Engineer: An arginine sits in a loop near the N-terminus of our target, a Bacillota ribosomal protein eL8/eL30/eS12/Gadd45 domain-containing protein.

The target sequence is: MSKRDKVLSLIGLAMKAGKCVSGETMTESETKSGKAKFVIVAGDASENTKKKFGDMCKFYKVPFCFYGDKDTLGHAMGKEFRASLAILDEGFADGIQRELKNREDIA

The starting nanobody, numbered sequentially along its chain, is: QLQLVESGGGLVQAGGSLRLSCTASGSAFLMGWFRQGPGKEREFVASIGVDDGSTYYVDSVKGRFTISRDNAKNTLYLQMNSLKSEDTAVYYCAAFRDIDGPLVDHWGKGTRVTVSS

Co-folded model of the target and the binder:
Amino acid sequence: MSKRDKVLSLIGLAMKAGKCVSGETMTESETKSGKAKFVIVAGDASENTKKKFGDMCKFYKVPFCFYGDKDTLGHAMGKEFRASLAILDEGFADGIQRELKNREDIA
Amino acid sequence: QLQLVESGGGLVQAGGSLRLSCTASGSAFLMGWFRQGPGKEREFVASIGVDDGSTYYVDSVKGRFTISRDNAKNTLYLQMNSLKSEDTAVYYCAAFRDIDGPLVDHWGKGTRVTVSS
Repeated sequence: MSKRDKVLSLIGLAMKAGKCVSGETMTESETKSGKAKFVIVAGDASENTKKKFGDMCKFYKVPFCFYGDKDTLGHAMGKEFRASLAILDEGFADGIQRELKNREDIA
Repeated sequence: QLQLVESGGGLVQAGGSLRLSCTASGSAFLMGWFRQGPGKEREFVASIGVDDGSTYYVDSVKGRFTISRDNAKNTLYLQMNSLKSEDTAVYYCAAFRDIDGPLVDHWGKGTRVTVSS
């Protein structure tokens, strides 16, 4: 078992694989273009940010979740604070979503 | 320093198969394969979680490639079936250690795979 959050580790791997973008502008762009396969918004993002991405992802039919916080998401990707990110590959997106569901089952 | 040694590359006809191997000198949290085709950027192919065996594949290789690991030999494998000319690339073994913060990556020197039509 990993000593740290497997969801964060898969996000980091996706970034190293060139299959993850972060930041509000890039996340929004990839959601609208159809390249985003899964969107993650930090749990401590502002209510305006959460509503923006929630509404956008619903409109463009992109699965999304609220997870972690800006510091831990940024750090997992080798960045500073990041309120949002998009996974651009279905394989990574499916893997991350599966890990998120497993945590709900264990909790 | 973690060392990774790849082998198993070669010339193969389209539709054929190859098995790549990578022996690691130490432990990692995640291991995987990346490839770099002619004139292209290095791209992710597949990864495996060392402790739990979870696998992840890029869409273009799903159903054709299988990543696996022999824990006793500390050896990573990539079984490549139904090879296409688009699979021609240098294949790199990668290992990722879970150290404070982002994953720390280690790379092999690569093994060449050429798929002829």

How do they meet?

Analyst: That arginine, Arg4, pairs with binder Asp98, while binder aromatics cover target Leu10, Leu13, Ala17 and Phe92. All structures and outcomes here are computed predictions, untested by experiment.

Engineer: Mutations are always in the binder, and their contact partners in the target. What about Asp51Ser+Ser54Leu? Asp51 rests on Met1, and Ser54 grazes Glu99.

Analyst: The pair is predicted to weaken binding greatly. The mutant has no reliable placement, so there are no contacts to interpret.

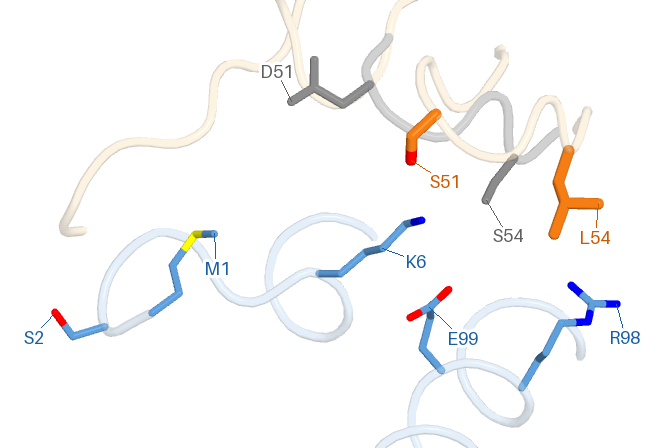
Asp51Ser+Ser54Leu near target Met1 and Glu99, with old side chains gray, new ones orange and target residues blue. Each close-up shows one of several predicted models, with close polar atoms joined by dashes; a bond that most other predictions lack is treated as absent in the text.

Engineer: And Asp51Arg, reversing the charge beside Met1?

Analyst: Predicted binding is much weaker, again without a dependable pose. Target Arg4 and Lys6 may repel the added positive charge.

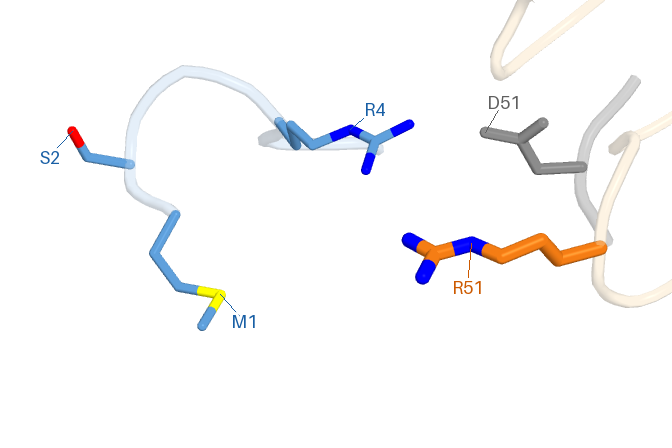
Asp51Arg near target Met1, Ser2 and Arg4.

Engineer: What about Ser54Leu alone, beside Glu99?

Analyst: It is enough to weaken predicted binding sharply. No convincing pose emerges, and serine's marginal contact doesn't explain why.

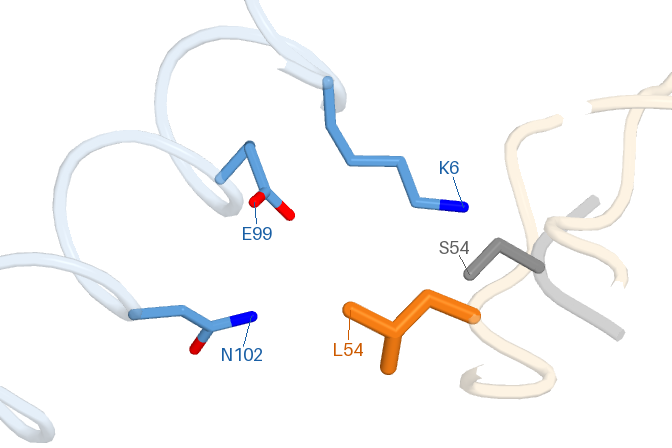
Ser54Leu near target Lys6, Glu99 and Asn102.

Engineer: Phe29 lies against Ser9, and Gly49 has no steady partner. What does Phe29Asp+Gly49Asp do?

Analyst: It is predicted to strengthen binding greatly and becomes the template. Both new aspartates form salt bridges with Arg4, as does binder Asp51. Binder Asp100 gains a backbone hydrogen bond to His75. Surrounding arginine's positive group with carboxylates probably helps, though neither mutation is isolated.

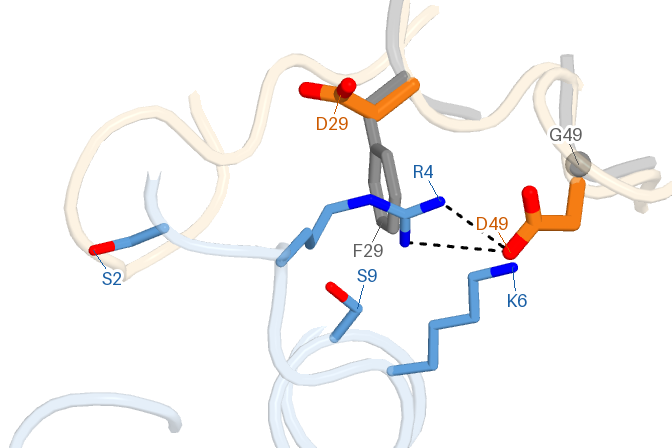
Phe29Asp+Gly49Asp near target Arg4, Lys6 and Ser9.

Engineer: Asp29Tyr+Asp52Tyr replaces acids paired with Arg4 and Lys6, respectively. How does it fare?

Analyst: Modelled binding weakens greatly. The pose shifts, with Tyr29 hydrogen bonding to Ser9 and Tyr52 to Asn102. Binder Asp49 switches from Arg4 to Lys6. The new contacts apparently cannot replace the lost salt bridges.

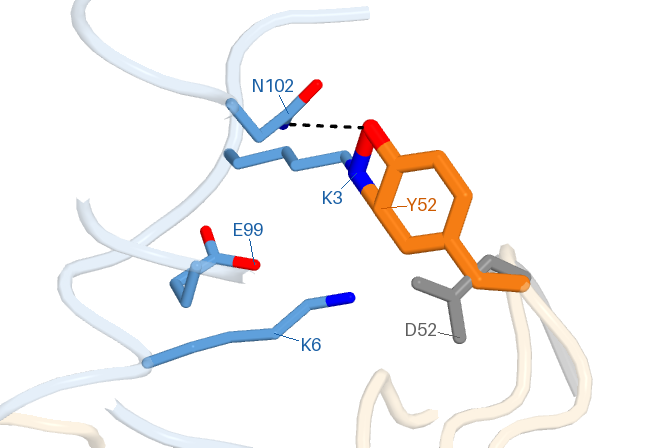
Asp52Tyr near target Lys3, Lys6 and Asn102, with the old binder overlaid on the new pose.

Engineer: And Asp29Tyr+Asp100His, where the aspartates engage Arg4 and His75?

Analyst: Expect much weaker binding. Tyr29 touches Arg4 without pairing charges, and His100 only brushes His75 and Ala76, lacking the backbone hydrogen bond. Either loss could matter.

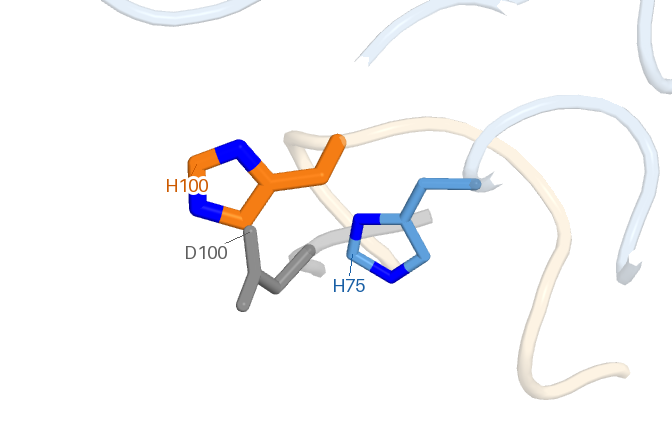
Asp100His beside target His75.

Engineer: What about Asp29Tyr+Pro102Leu? Asp29 pairs with Arg4, and Pro102 rests on Gly78.

Analyst: This is predicted to weaken binding. Tyr29 lies against Arg4 and Ser9, and Leu102 against His75. Binder positions 29 and 49 both lose their Arg4 salt bridges, a plausible cause.

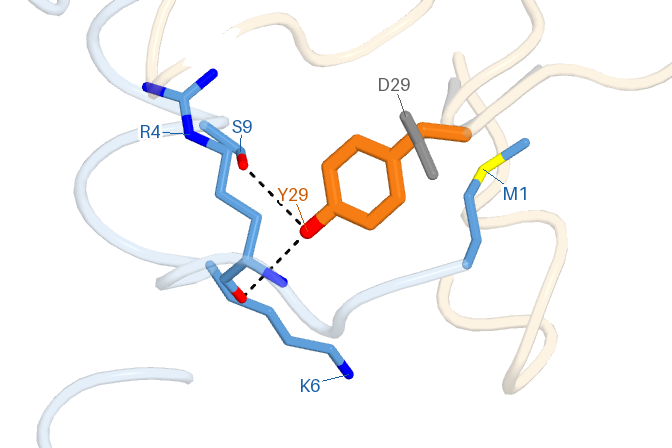
Asp29Tyr near target Arg4 and Ser9.

Engineer: Does Asp29Glu, lengthening that partner of Arg4, matter?

Analyst: Predicted binding is about the same, so the template stays. Glu29 touches Arg4 without a salt bridge, and binder Leu103 loses its backbone hydrogen bond to Lys16. Negative charge near the arginine may suffice.

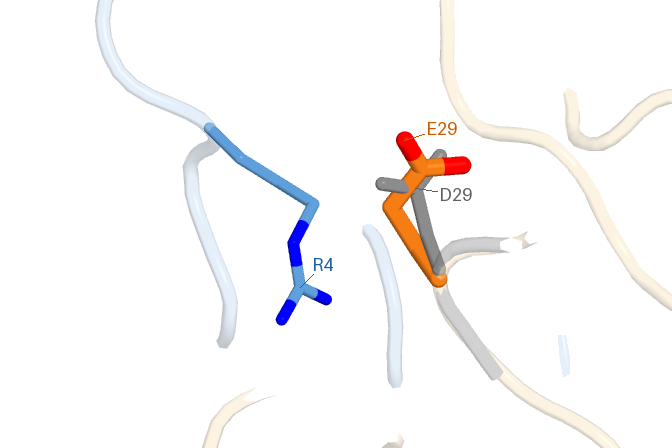
Asp29Glu beside target Arg4.

Engineer: And Asp29Gln+Asp98Lys? Both aspartates touch Arg4, and Asp98 now hydrogen bonds to Ser9.

Analyst: The prediction is far weaker binding, with no trustworthy pose. Removing two acids and adding a lysine probably suits this positive patch poorly.

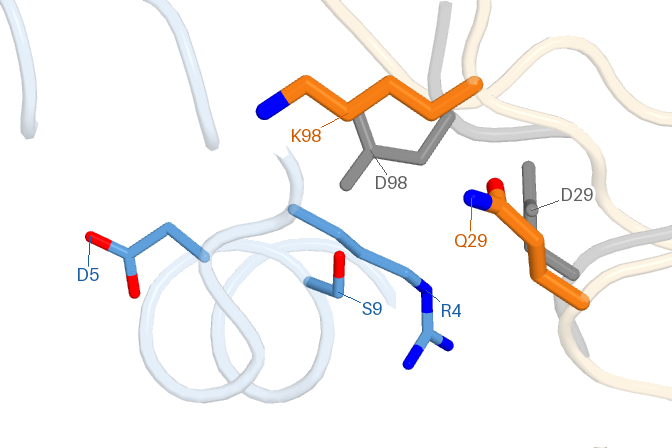
Asp29Gln+Asp98Lys near target Arg4, Asp5 and Ser9.

Engineer: Asp98Ile+Asp105Glu changes that same Ser9 partner and an acid paired with Lys16. What happens?

Analyst: Computed binding weakens greatly. Ile98 still touches Arg4, and Glu105 keeps the salt bridge. The Ser9 hydrogen bond disappears, but the contacts don't establish which mutation is responsible.

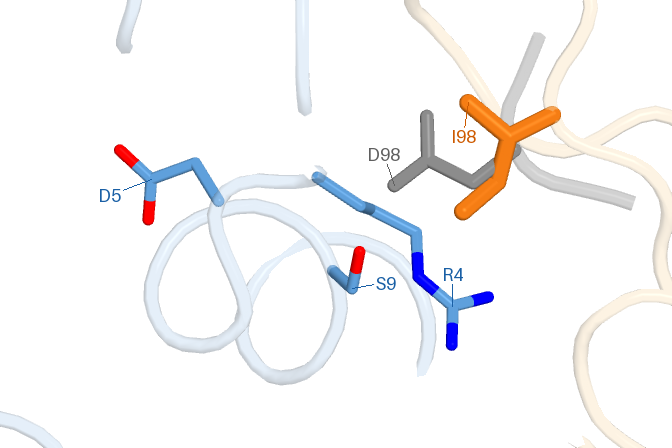
Asp98Ile near target Arg4, Asp5 and Ser9.

Engineer: What about Pro102Leu alone, at the Gly78 contact?

Analyst: It is predicted to strengthen binding and joins the template. Leu102 settles against His75, although binder Leu30 loosens from Leu13. Leucine may cover the histidine ring better, which points to Asp29Tyr as the liability in their earlier pairing.

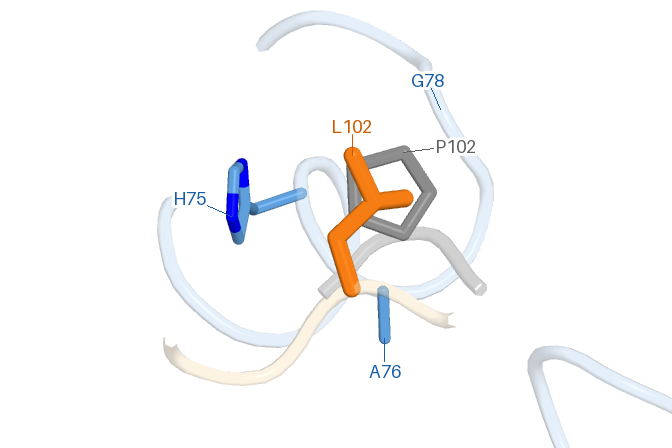
Pro102Leu near target His75, Ala76 and Gly78.

Engineer: Phe96 covers Leu13 and Lys16, while Asp98 meets Arg4 and Ser9. How does Phe96Leu+Asp98Ser compare?

Analyst: It leaves predicted binding essentially level and isn't kept. Leu96 retains Lys16 and Ser98 retains Arg4. The Ser9 hydrogen bond goes here too, so its loss alone seems unlikely to explain the Ile98 mutant.

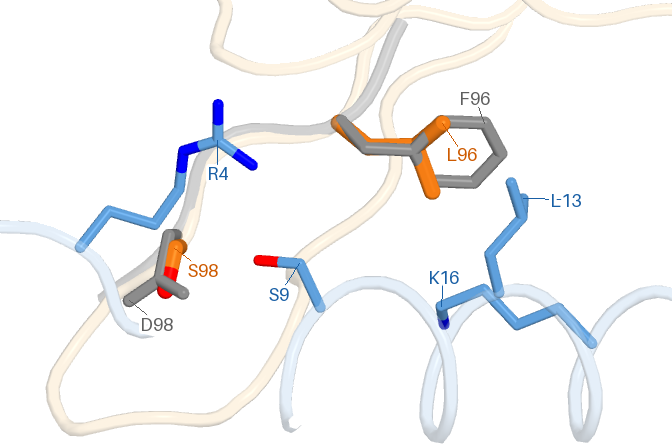
Phe96Leu+Asp98Ser near target Arg4, Ser9, Leu13 and Lys16.

Engineer: And Asp29Gln+Asp49Ser, at two salt bridges to Arg4?

Analyst: Binding is predicted to weaken. Gln29 still touches Arg4, Ser49 has no steady partner, and binder Asp51 gains a bridge to Lys6. Less negative charge around the arginine is the likely cost.

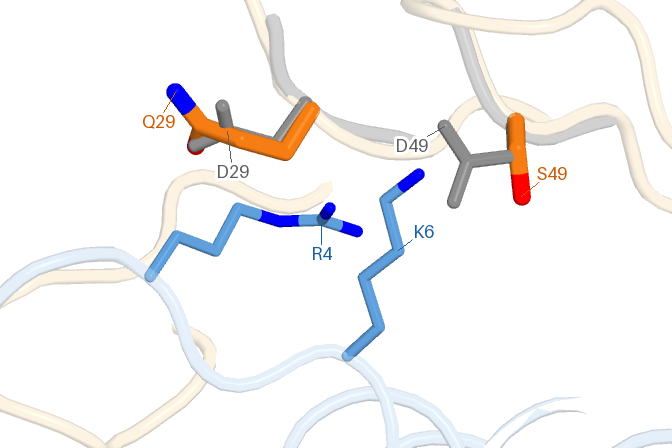
Asp29Gln+Asp49Ser near target Arg4 and Lys6.

Engineer: Leu30 now only skims Arg4, Ser9 and Leu13, and Asp105 pairs with Lys16. What does Leu30Ile+Asp105Asn do?

Analyst: Together they strengthen predicted binding, giving a new template. Ile30 meets Leu13, Asn105 hydrogen bonds to Lys16, and binder Tyr56 adds Gly91 and Phe92. Closer packing against the helices may explain it, but neither mutation earns separate credit.

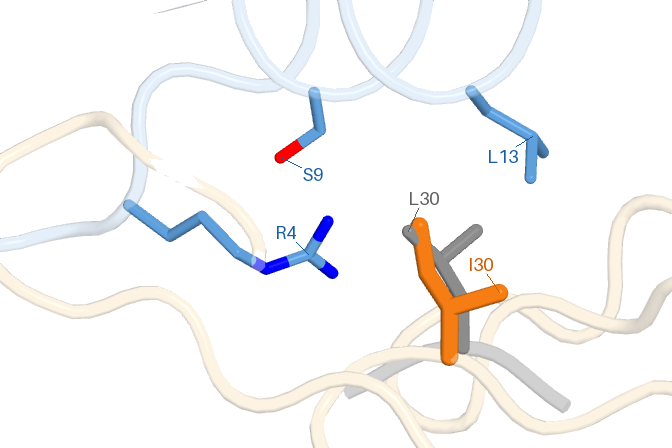
Leu30Ile near target Arg4, Ser9 and Leu13.

Engineer: How about Ile30Tyr+Asp49Thr, at that Leu13 contact and an Arg4 salt bridge?

Analyst: Little change in binding is predicted, and the template stands. Tyr30 spans Ser9, Leu10 and Leu13, hydrogen bonding to Ser9 and the Leu10 backbone. Thr49 makes no lasting contact, so gains and losses may cancel.

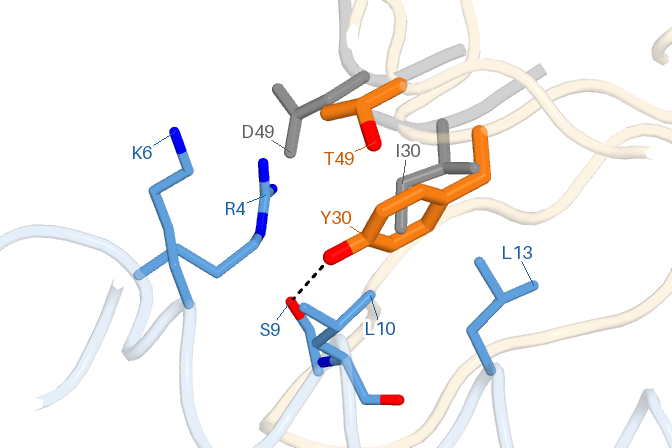
Ile30Tyr+Asp49Thr near target Arg4, Ser9, Leu10 and Leu13.

Engineer: And Ile99His+Gly101Leu? Both original residues graze His75, and Gly101 also brushes Ala76.

Analyst: A large weakening of binding is predicted. His99 has no stable partner, and Leu101 hardly reaches Ala76. Binder Asp100 loses its His75 bond, and binder Leu103 leaves Ser9 and Leu13. Perhaps the loop needs glycine's flexibility, though His99 could also disturb it.

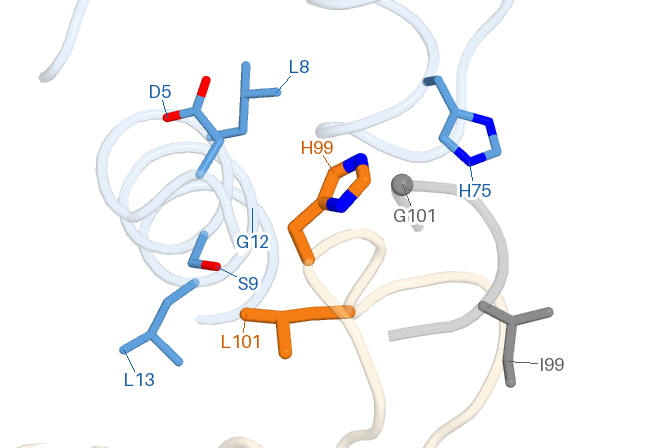
Ile99His+Gly101Leu near target Ser9, Leu13 and His75, with the old binder overlaid on the new pose.

Engineer: Asp29 pairs with Arg4, and Tyr56 covers Leu10, Gly91, Phe92 and Gly95. What about Asp29Trp+Tyr56Met?

Analyst: Modelled binding becomes far weaker. Trp29 touches Arg4 without a salt bridge, and Met56 keeps only Gly91 and Phe92. Lost charge and lost ring coverage could both contribute.

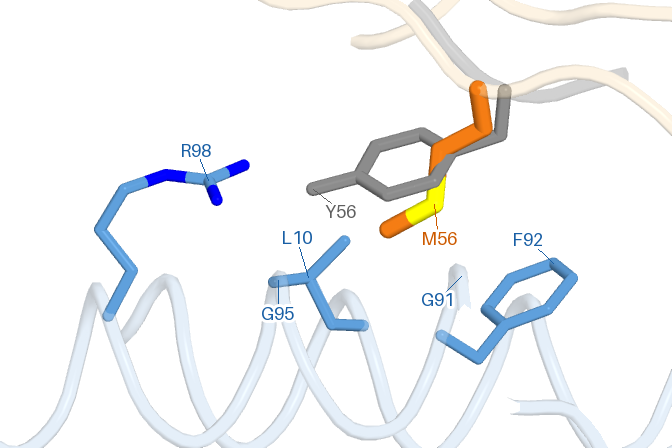
Tyr56Met near target Leu10, Gly91, Phe92 and Gly95.

Engineer: And Asn105Tyr, at the hydrogen bond to Lys16?

Analyst: That is predicted to weaken binding. Binder Tyr105 and Trp107 lie against Lys16, but its hydrogen bonds with binder positions 105 and 103 vanish. The lysine seems to prefer a compact polar partner.

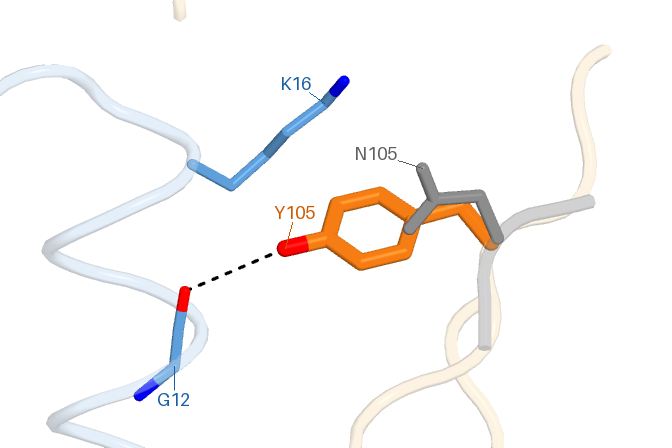
Asn105Tyr near target Gly12 and Lys16.

Engineer: Asp100 hydrogen bonds to His75 through its backbone. What does Asp100Tyr do?

Analyst: Predicted binding hardly moves, and the mutation isn't kept. Tyr100 preserves that bond, so the backbone's position may matter more than the side chain.

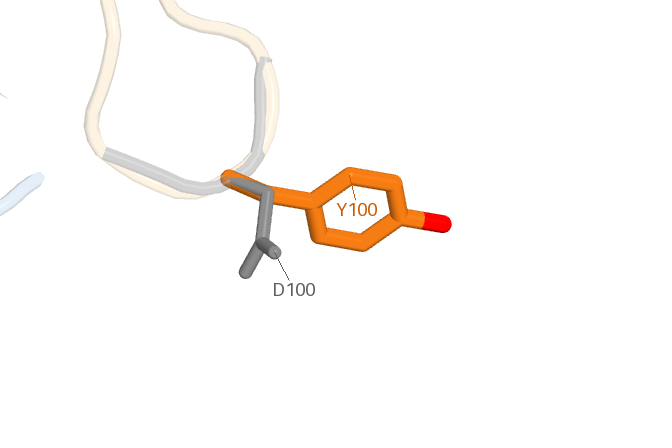
Asp100Tyr, with no target residue close enough to draw.

Engineer: Which design comes out best overall?

Analyst: The one carrying Phe29Asp+Leu30Ile+Gly49Asp+Pro102Leu+Asp105Asn, with a confidently modelled interface and far stronger predicted binding than the start.

Its sequence is: QLQLVESGGGLVQAGGSLRLSCTASGSADIMGWFRQGPGKEREFVASIDVDDGSTYYVDSVKGRFTISRDNAKNTLYLQMNSLKSEDTAVYYCAAFRDIDGLLVNHWGKGTRVTVSS

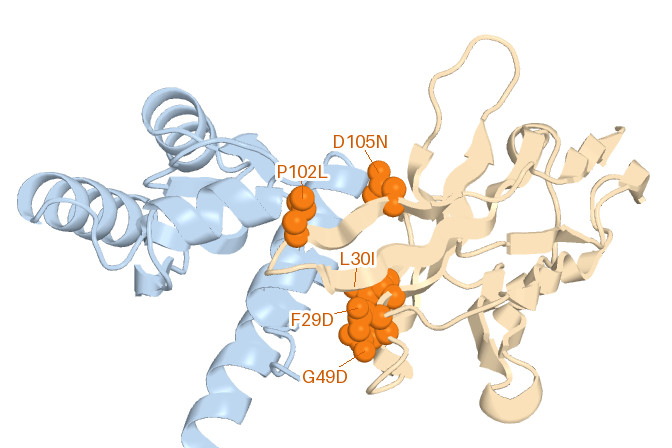
The final complex, with the target pale blue, the binder pale orange and side chains differing from the start as orange spheres.

Engineer: What does this target want from a binder?

Analyst: The predictions favor acids at binder positions 29, 49 and 51 around target Arg4, with binder Asp52 facing Lys6. They favor hydrophobic cover for the helices: binder Ile30, Phe96 and Leu103 on Leu13, and binder Phe44 and Tyr56 around Phe92. Target His75 suits leucine at binder position 102 and a backbone hydrogen bond from 100, while target Lys16 suits a short polar side chain at 105.

They disfavor arginine at binder position 51, leucine at 54 and tyrosine at 105. Evidence from paired mutations also argues against uncharged residues at 29, lysine at 98, and changing Ile99 and Gly101 together, even though those two hardly touch the target.